User: The target is a transcriptional repressor from unclassified Candidatus Aminicenantes.

Target sequence: MPKEVILNLLSRTSKHMSAKEIHATLYRMHPRIGLTTISRTLDLLYRMGLIYKLDIVDGHTRYEFRSGEKKEHHHLICPEC

Starting nanobody, numbered sequentially along the chain: QVQLQESGGGLVQAGGSLRLSCTYSGQISSSMVVGWFRQAPGKERETVATIPLRDGIPQYADAVKGRFTISRDNAKDTVYLEMNSLKPEDTAVYYCASVDLRDDDDGWTNWGQGTQVTVSS

The two are predicted to dock like this:
């Protein structure tokens, strides 16, 4: 369950998120999923090759699901699509 | 409890193309993810691409991005890996594997036996 919930969240955003940000985002619908569980689940998903890990931006590890956008830079210029 | 079988491997020249198939059977769920992995001699197995069966949004390793395409056909219980612009470095045994995201398992739980891909110059 935590694997599916976290992966679904990451697959629907283009942001790279820390465990704390994921915890805060999930809190309303999944208040029983604690920060420790989220951190362990993120490490597992990374080791399985399902998400990417970004080293240190502000002292916190960040995670992302990358295939949703093949090339980001032209997205903002696309008038509408 | 999920069985996977790869097919489509072979010998191909650099710059060529090959399509691998991973046919799965057993207790299939909408929470399954299928992945392609590869292992060259003397190296650790590495992720190539993954695709959740529910929404079909794939992930790729950097080394294959732009050259390989993973896709699914849920009607045929098959996941494909279309490999284009092949390089000798792509030579490996390719494996498919699956996991159900709702299970408590700590990794990929079902593996195929592998199919050899050899890219010659």
């Amino acid at each position: 369950m935590p694997k599916e919930v976290i992966l679904n969240l990451l697959s629907r955003t283009s942001k790279h998120m820390s465990a704390k940000e994921i915890h805060a985002t999930l809190y309303r619908m999944h208040p029983r999923i604690g920060l420790t569980t989220i951190s362990r689940t993120l490490d597992l998903l990374y080791r399985m090759g399902l998400i990417y890990k970004l080293d240190i931006v502000d002292g916190h590890t960040r995670y992302e699901f990358r295939s949703g956008e093949k090339k980001e830079h032209h997205h903002l210029i696309c008038p509408e699509c | 409890q999920v069985q996977l079988q790869e097919s489509g491997g072979g010998l191909v020249q650099a710059g060529g193309s090959l399509r691998l198939s991973c046919t799965y059977s057993g207790q299939i769920s909408s929470s399954m993810v299928v992945g392609w992995f590869r292992q060259a001699p003397g190296k650790e197995r590495e992720t190539v691409a993954t695709i959740p069966l529910r929404d079909g949004i794939p992930q790729y390793a950097d080394a294959v991005k732009g050259r390989f395409t993973i896709s699914r056909d849920n009607a045929k219980d098959t996941v494909y890996l279309e490999m284009n612009s092949l390089k000798p470095e792509d030579t490996a045994v390719y494996y498919c594997a699956s996991v159900d995201l709702r299970d408590d398992d700590d990794g990929w739980t079902n593996w195929g036996q592998g199919t050899q891909v050899t890219v010659s110059s």

Advisor: Every structure and binding outcome here is a prediction drawn from a modeled interface, not a measurement.

User: Does the mutant with P to G at position 58 lose predicted affinity for the target?

Advisor: No, it gains predicted affinity and becomes the parent sequence. In CDR2, P58 grazes target F65 and S67, while G58 grazes target Y52. Elsewhere, binder V33 now meets target L50, and binder T50 rests against target G49 and hydrogen bonds to its backbone. Glycine's flexibility may let these residues settle closer.

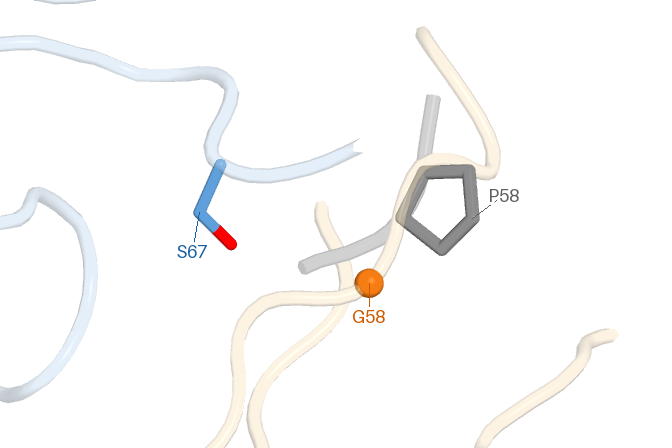
P to G at position 58 near target S67, with the old side chain gray, the new one orange and target residues blue. Each close-up shows one of several predicted models, with close polar atoms joined by dashes; only those that persist from model to model count as bonds in the text.

User: V to F at position 33, P to M at 52, V to M at 99 and D to I at 103: good idea or bad idea for binding?

Advisor: Bad idea; predicted binding drops sharply. In the parent sequence, V33, P52 and V99 lie against target L50, F65 and M48, respectively, and the D103 backbone hydrogen bonds to target K3. The mutant cannot be placed reliably, so no single substitution can be blamed.

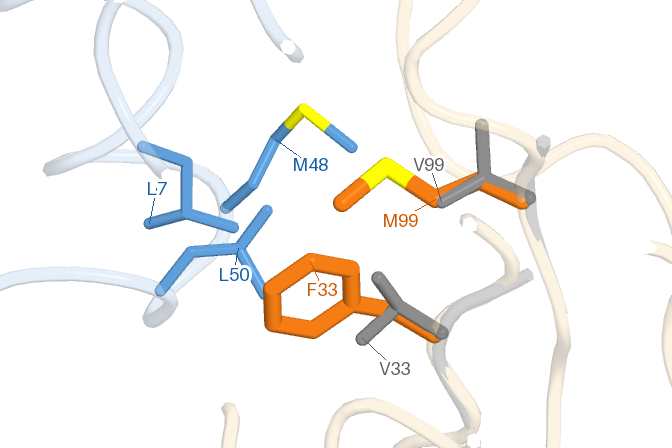
V to F at position 33 and V to M at 99, overlaid on the parent pose beside target L7, M48 and L50.

User: Tell me whether predicted affinity rises or falls with P to Y at position 52, D to E at 100, R to W at 102 and D to T at 106.

Advisor: Predicted affinity falls steeply. Beforehand, binder P52 meets target F65 and binder R102 meets target E4, while the two CDR3 aspartates skim target K3 and L44. The mutant's placement is too uncertain to show what replaces these contacts.

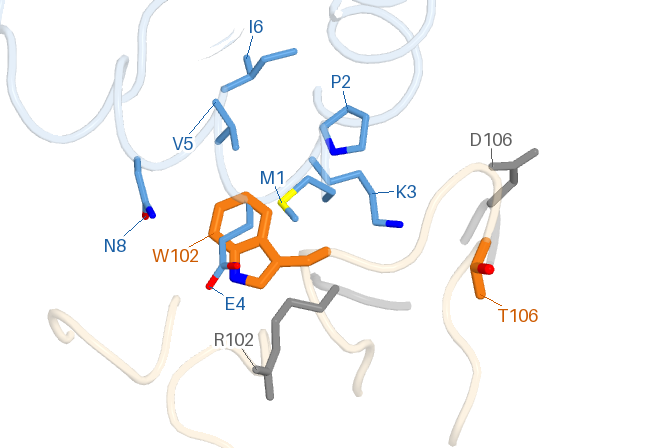
R to W at position 102 and D to T at 106, overlaid on the parent pose near target M1 through I6 and N8.

User: True or false: I to R at position 57 with G to L at 107 would boost predicted affinity.

Advisor: False; predicted affinity goes far down. Binder R57 keeps isoleucine's contact with target F65 and adds a hydrogen bond to the target S11 backbone. However, L107 gives up glycine's light touch on target L44 and M48, and binder T50 and R102 stop resting against target G49 and E4. Either substitution could be responsible.

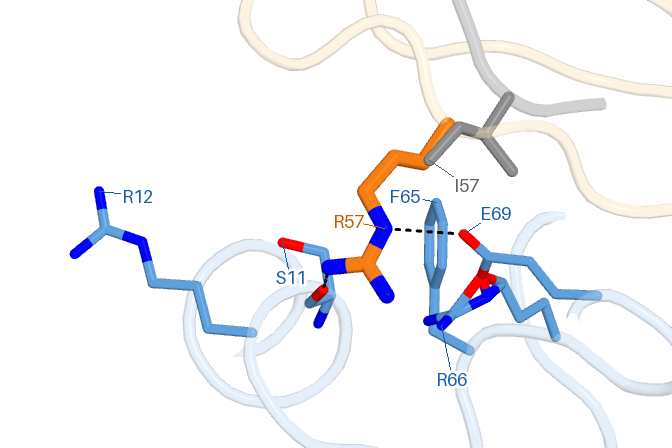
I to R at position 57, with target S11, R12, F65, R66 and E69.

User: Hypothetically, would D to S at position 105 and D to M at 106 make binding worse or better?

Advisor: Better, by prediction, and this mutant becomes the parent sequence. In CDR3, S105 preserves the backbone hydrogen bond to target K3. M106 settles against target L44, which the aspartate hardly reaches. A nonpolar methionine plausibly suits that helix leucine better than a charged group does, though neither substitution is tested alone.

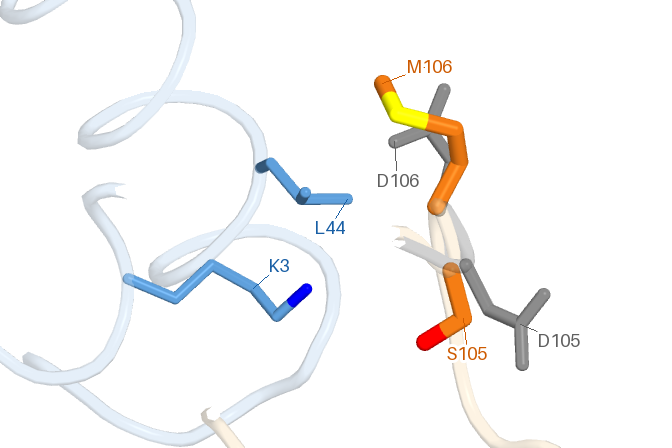
D to S at position 105 and D to M at 106, with target K3 and L44.

User: Does the mutant with S to Y at position 31, I to F at 57, S to A at 105 and G to I at 107 lose predicted affinity?

Advisor: Yes, much of the predicted affinity is lost. In the parent sequence, S31 and the S105 backbone hydrogen bond to target E4 and K3, I57 meets target F65, and G107 skims target L44 and M48. Three larger side chains may crowd the interface, but no dependable model confirms that.

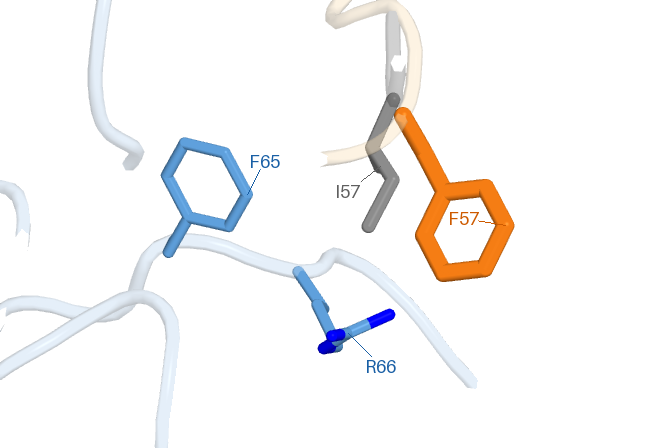
I to F at position 57, overlaid on the parent pose beside target F65 and R66.

User: G to Y at position 58: good idea or bad idea for binding?

Advisor: Bad idea; modeled binding drops a long way. Glycine only brushes target Y52, whereas tyrosine reaches target I77 and the binder shifts. Binder Q59 gains a hydrogen bond to the target L50 backbone, but binder T50 and P52 lose their packing against target G49 and F65, and binder R54 loses its hydrogen bond to target N8. The ring seems to fit only by displacing the binder.

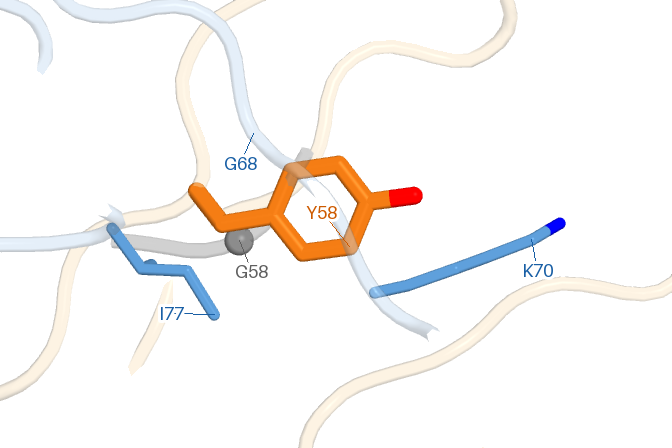
G to Y at position 58, with the old binder overlaid on the new pose near target G68, K70 and I77.

User: Tell me whether the mutant with G to L at position 58, D to N at 103, S to A at 105 and G to L at 107 gains or loses predicted affinity.

Advisor: It is predicted to lose a great deal. In the parent sequence, both glycines touch the target lightly, and D103 and S105 hold target K3 through their backbones. Bulk replacing the glycines is one possible cause, but the mutant has no trustworthy placement to check.

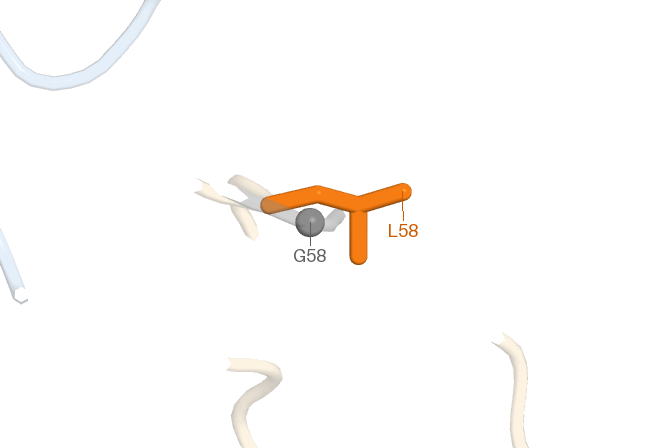
G to L at position 58, overlaid on the parent pose, with no target residue close enough to draw.

User: True or false: D to S at position 55, I to G at 57, and G to A at both 58 and 107 would boost predicted affinity.

Advisor: False; predicted affinity falls heavily. Binder positions 55, 58 and 107 make marginal contact at most, before or after. Target F65 loses most of its contact with binder position 57 and its packing with binder P52. Binder Q59 gains contacts with target R66, but binder K65 also approaches that like charge. Uncovering F65 may contribute to the loss.

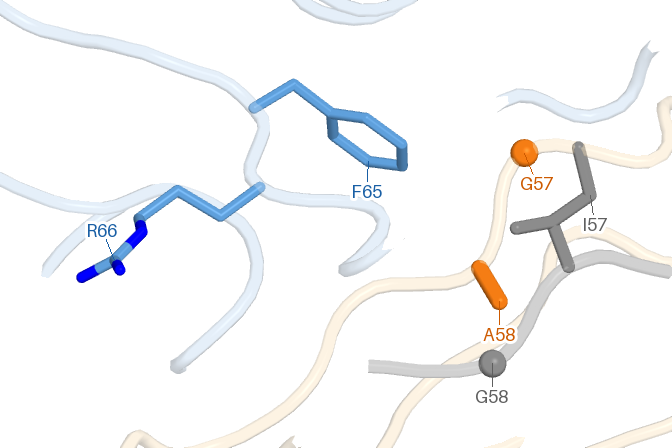
I to G at position 57 and G to A at 58, with target F65 and R66.

User: Hypothetically, would L to I at position 53 make binding worse or better?

Advisor: Worse, in the prediction. Neither residue makes lasting contact with the target from this CDR2 position, although binder T50 loses its packing against target G49. The effect is presumably indirect, and the contacts explain little.

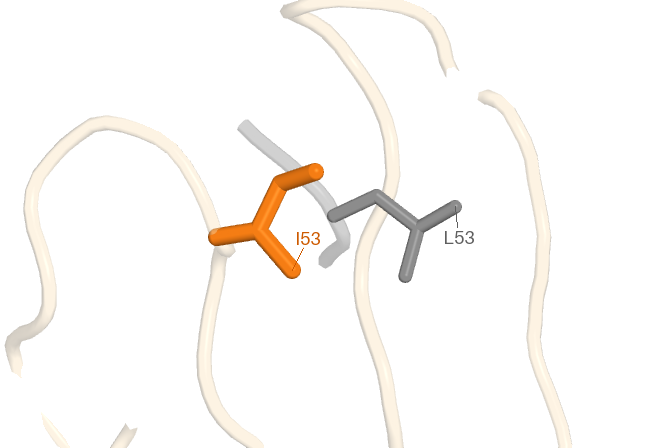
L to I at position 53, with no target residue close enough to draw.

User: Does the mutant with P to F at position 52, L to I at 53, D to S at 55 and G to P at 58 lose predicted affinity?

Advisor: No, it gains predicted affinity, and all four substitutions enter the parent sequence. F52 keeps proline's contact with target F65 and also reaches target L7. The restored P58 lies against target G68 and E69, with a hydrogen bond between its backbone and that of G68. I53 and S55 make no stable contact.

Binder Q59 gains hydrogen bonds to the target L50 and R66 backbones, and binder Y60 meets target G68, while the V33 and T50 contacts gained with G58 disappear. The value of proline at 58 apparently depends on its neighbors.

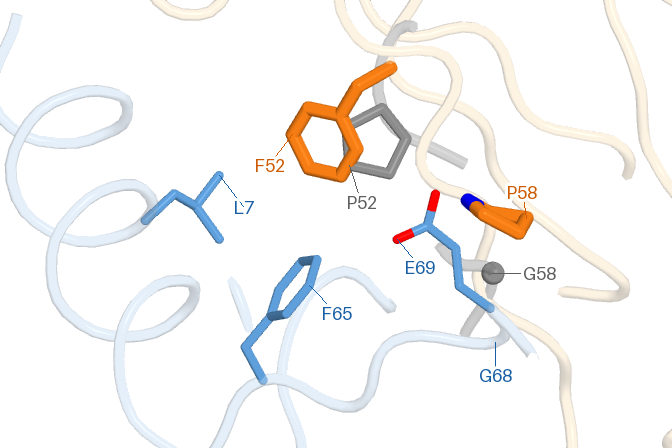
P to F at position 52 and G to P at 58, with target L7, F65, G68 and E69.

User: I to F at position 57 and D to E at 103: good idea or bad idea for binding?

Advisor: Bad idea; predicted binding drops. F57 keeps target F65 and adds target S67, but E103 retains only the backbone hydrogen bond to target K3, losing aspartate's salt bridge. Binder P58 also lets go of target G68 and E69. These losses seem to outweigh new packing elsewhere.

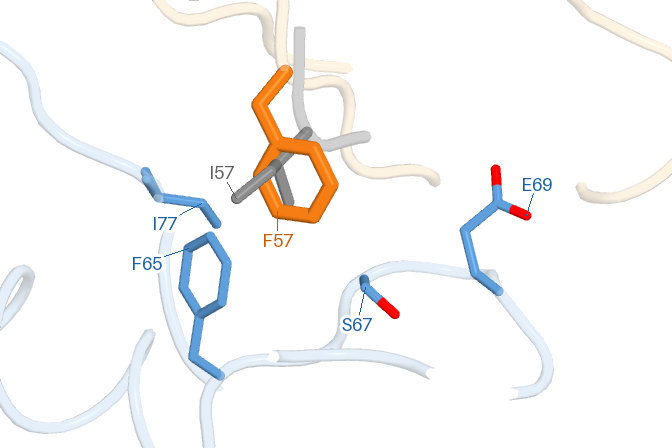
I to F at position 57, with target F65, S67, E69 and I77.

User: Tell me whether predicted affinity rises or falls with F to W at position 52, Q to N at 59, L to H at 101 and G to K at 107.

Advisor: Predicted affinity falls sharply. In the parent sequence, F52 bridges target L7 and F65, Q59 bonds to the target backbone, L101 meets target E4 and L7, and G107 grazes target L44 and M48. With no credible arrangement for the mutant, the cause stays unresolved.

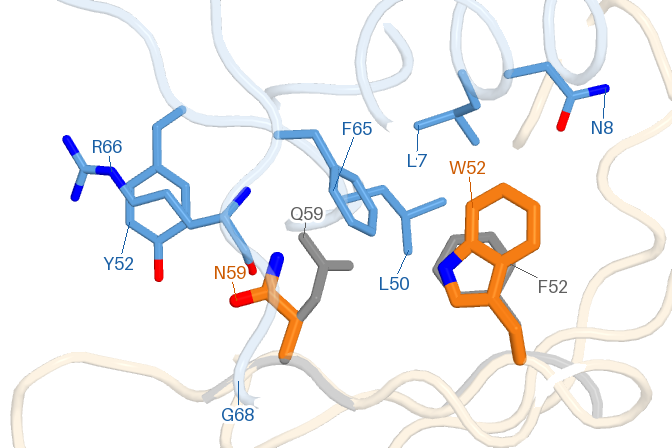
Q to N at position 59 and F to W at 52, overlaid on the parent pose near target L7, L50, F65 and R66.

User: True or false: L to F at position 101 with D to T at 104 would boost predicted affinity.

Advisor: False; predicted affinity goes far down. Leucine lies against target E4 and L7, while phenylalanine spreads across target K3, L7, L45, M48, L50 and I77. Binder position 104 brushes target K3 either way. Binder S31 and P58 lose their hydrogen bonds to target E4 and G68, suggesting that the ring gains contacts at the expense of the wider fit.

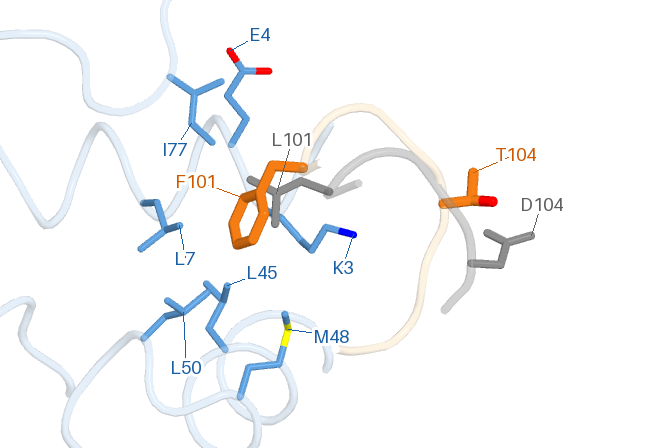
L to F at position 101 and D to T at 104, with target K3, E4, L7, L45, M48, L50 and I77.

User: Hypothetically, would D to E at position 104 make binding worse or better?

Advisor: Neither; predicted binding is about the same, so the parent sequence keeps D104. Aspartate grazes target K3, while the longer glutamate hydrogen bonds to the target M1 backbone. That bond may simply replace one to water.

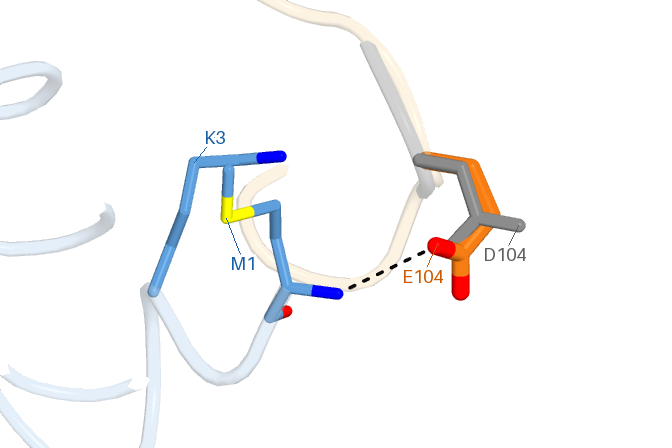
D to E at position 104, with target M1 and K3.

User: Does the mutant with F to I at position 52 and L to F at 101 lose predicted affinity?

Advisor: Yes, the predicted loss is large. I52 keeps target L7 but loses F65, while F101 adds target K3, L45 and L50. Binder R54 gains a salt bridge to target E4, yet binder P58 separates from target G68 and E69. Both F101 mutants lose the G68 contact, which casts suspicion on the ring without isolating it.

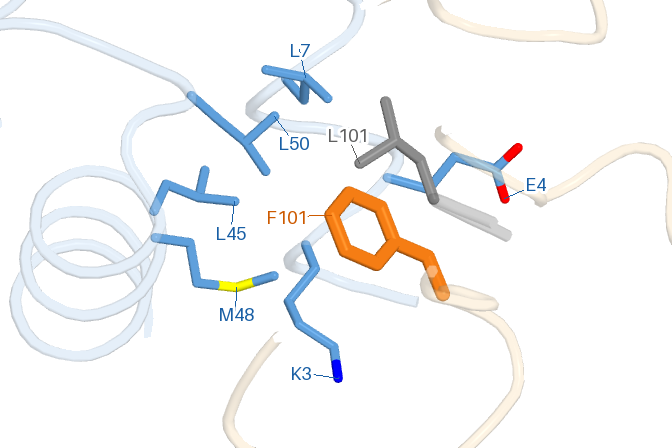
L to F at position 101, with target K3, E4, L7, L45, M48 and L50.

User: L to K at position 101: good idea or bad idea for binding?

Advisor: Bad idea; predicted binding drops steeply. Leucine rests against target E4 and L7, and the lysine mutant cannot be positioned with confidence. Although lysine could pair with E4, burying its charge beside L7 and near target K3 probably costs more.

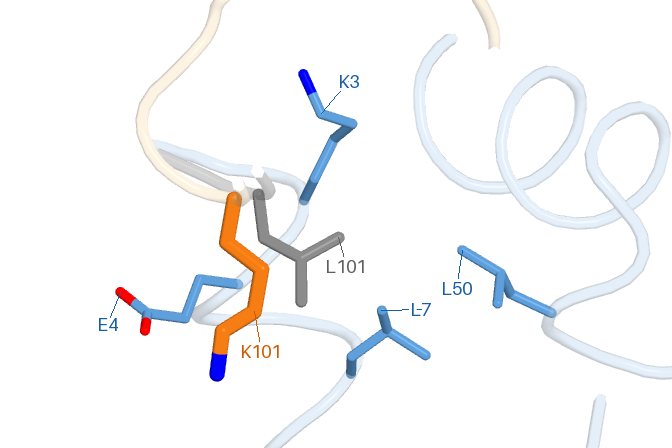
L to K at position 101, overlaid on the parent pose beside target K3, E4, L7 and L50.

User: Which design comes out best overall?

Advisor: The best is this sequence: QVQLQESGGGLVQAGGSLRLSCTYSGQISSSMVVGWFRQAPGKERETVATIFIRSGIPQYADAVKGRFTISRDNAKDTVYLEMNSLKPEDTAVYYCASVDLRDDSMGWTNWGQGTQVTVSS

It is predicted to bind far better than the start, with a confidently modeled interface. It carries P to F at position 52, L to I at 53, D to S at 55 and 105, and D to M at 106. Position 58 is proline again.

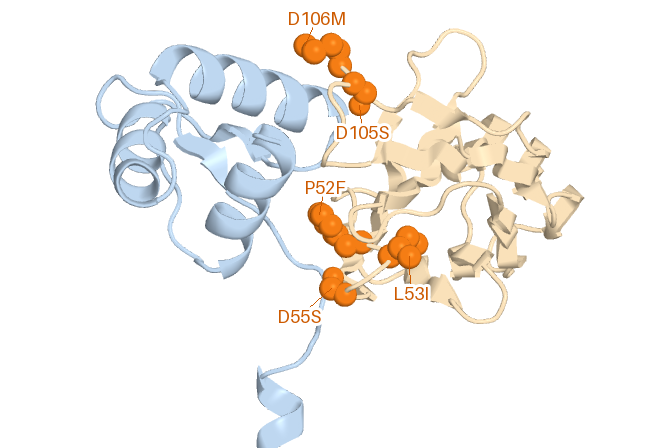
The final complex, with the target pale blue, the binder pale orange and side chains that differ from the start as orange spheres.

User: What does this target want from a binder?

Advisor: The predictions favor nonpolar side chains matched in size to the target's nonpolar surface. In CDR2, F52 spans target L7 and F65, and I57 also covers F65. In CDR3, L101 meets target E4 and L7, M106 meets L44, V99 meets M48, and W108 covers M48 and L50. Support for F52 and M106 comes only from combined substitutions.

They also favor keeping the surrounding polar contacts: binder S31 with target E4, binder Q59 with the target L50 and R66 backbones, and the binder P58 and Y60 backbones with target G68 and Y52. Target K3 takes backbone hydrogen bonds from binder positions 103 and 105, plus a salt bridge from aspartate at 103.

The predictions disfavor lysine at binder position 101 and tyrosine at 58, each tested alone. Less directly, they argue against phenylalanine at 101, or replacing I57 or G107. Extra local contacts tend not to help when the fit elsewhere loosens.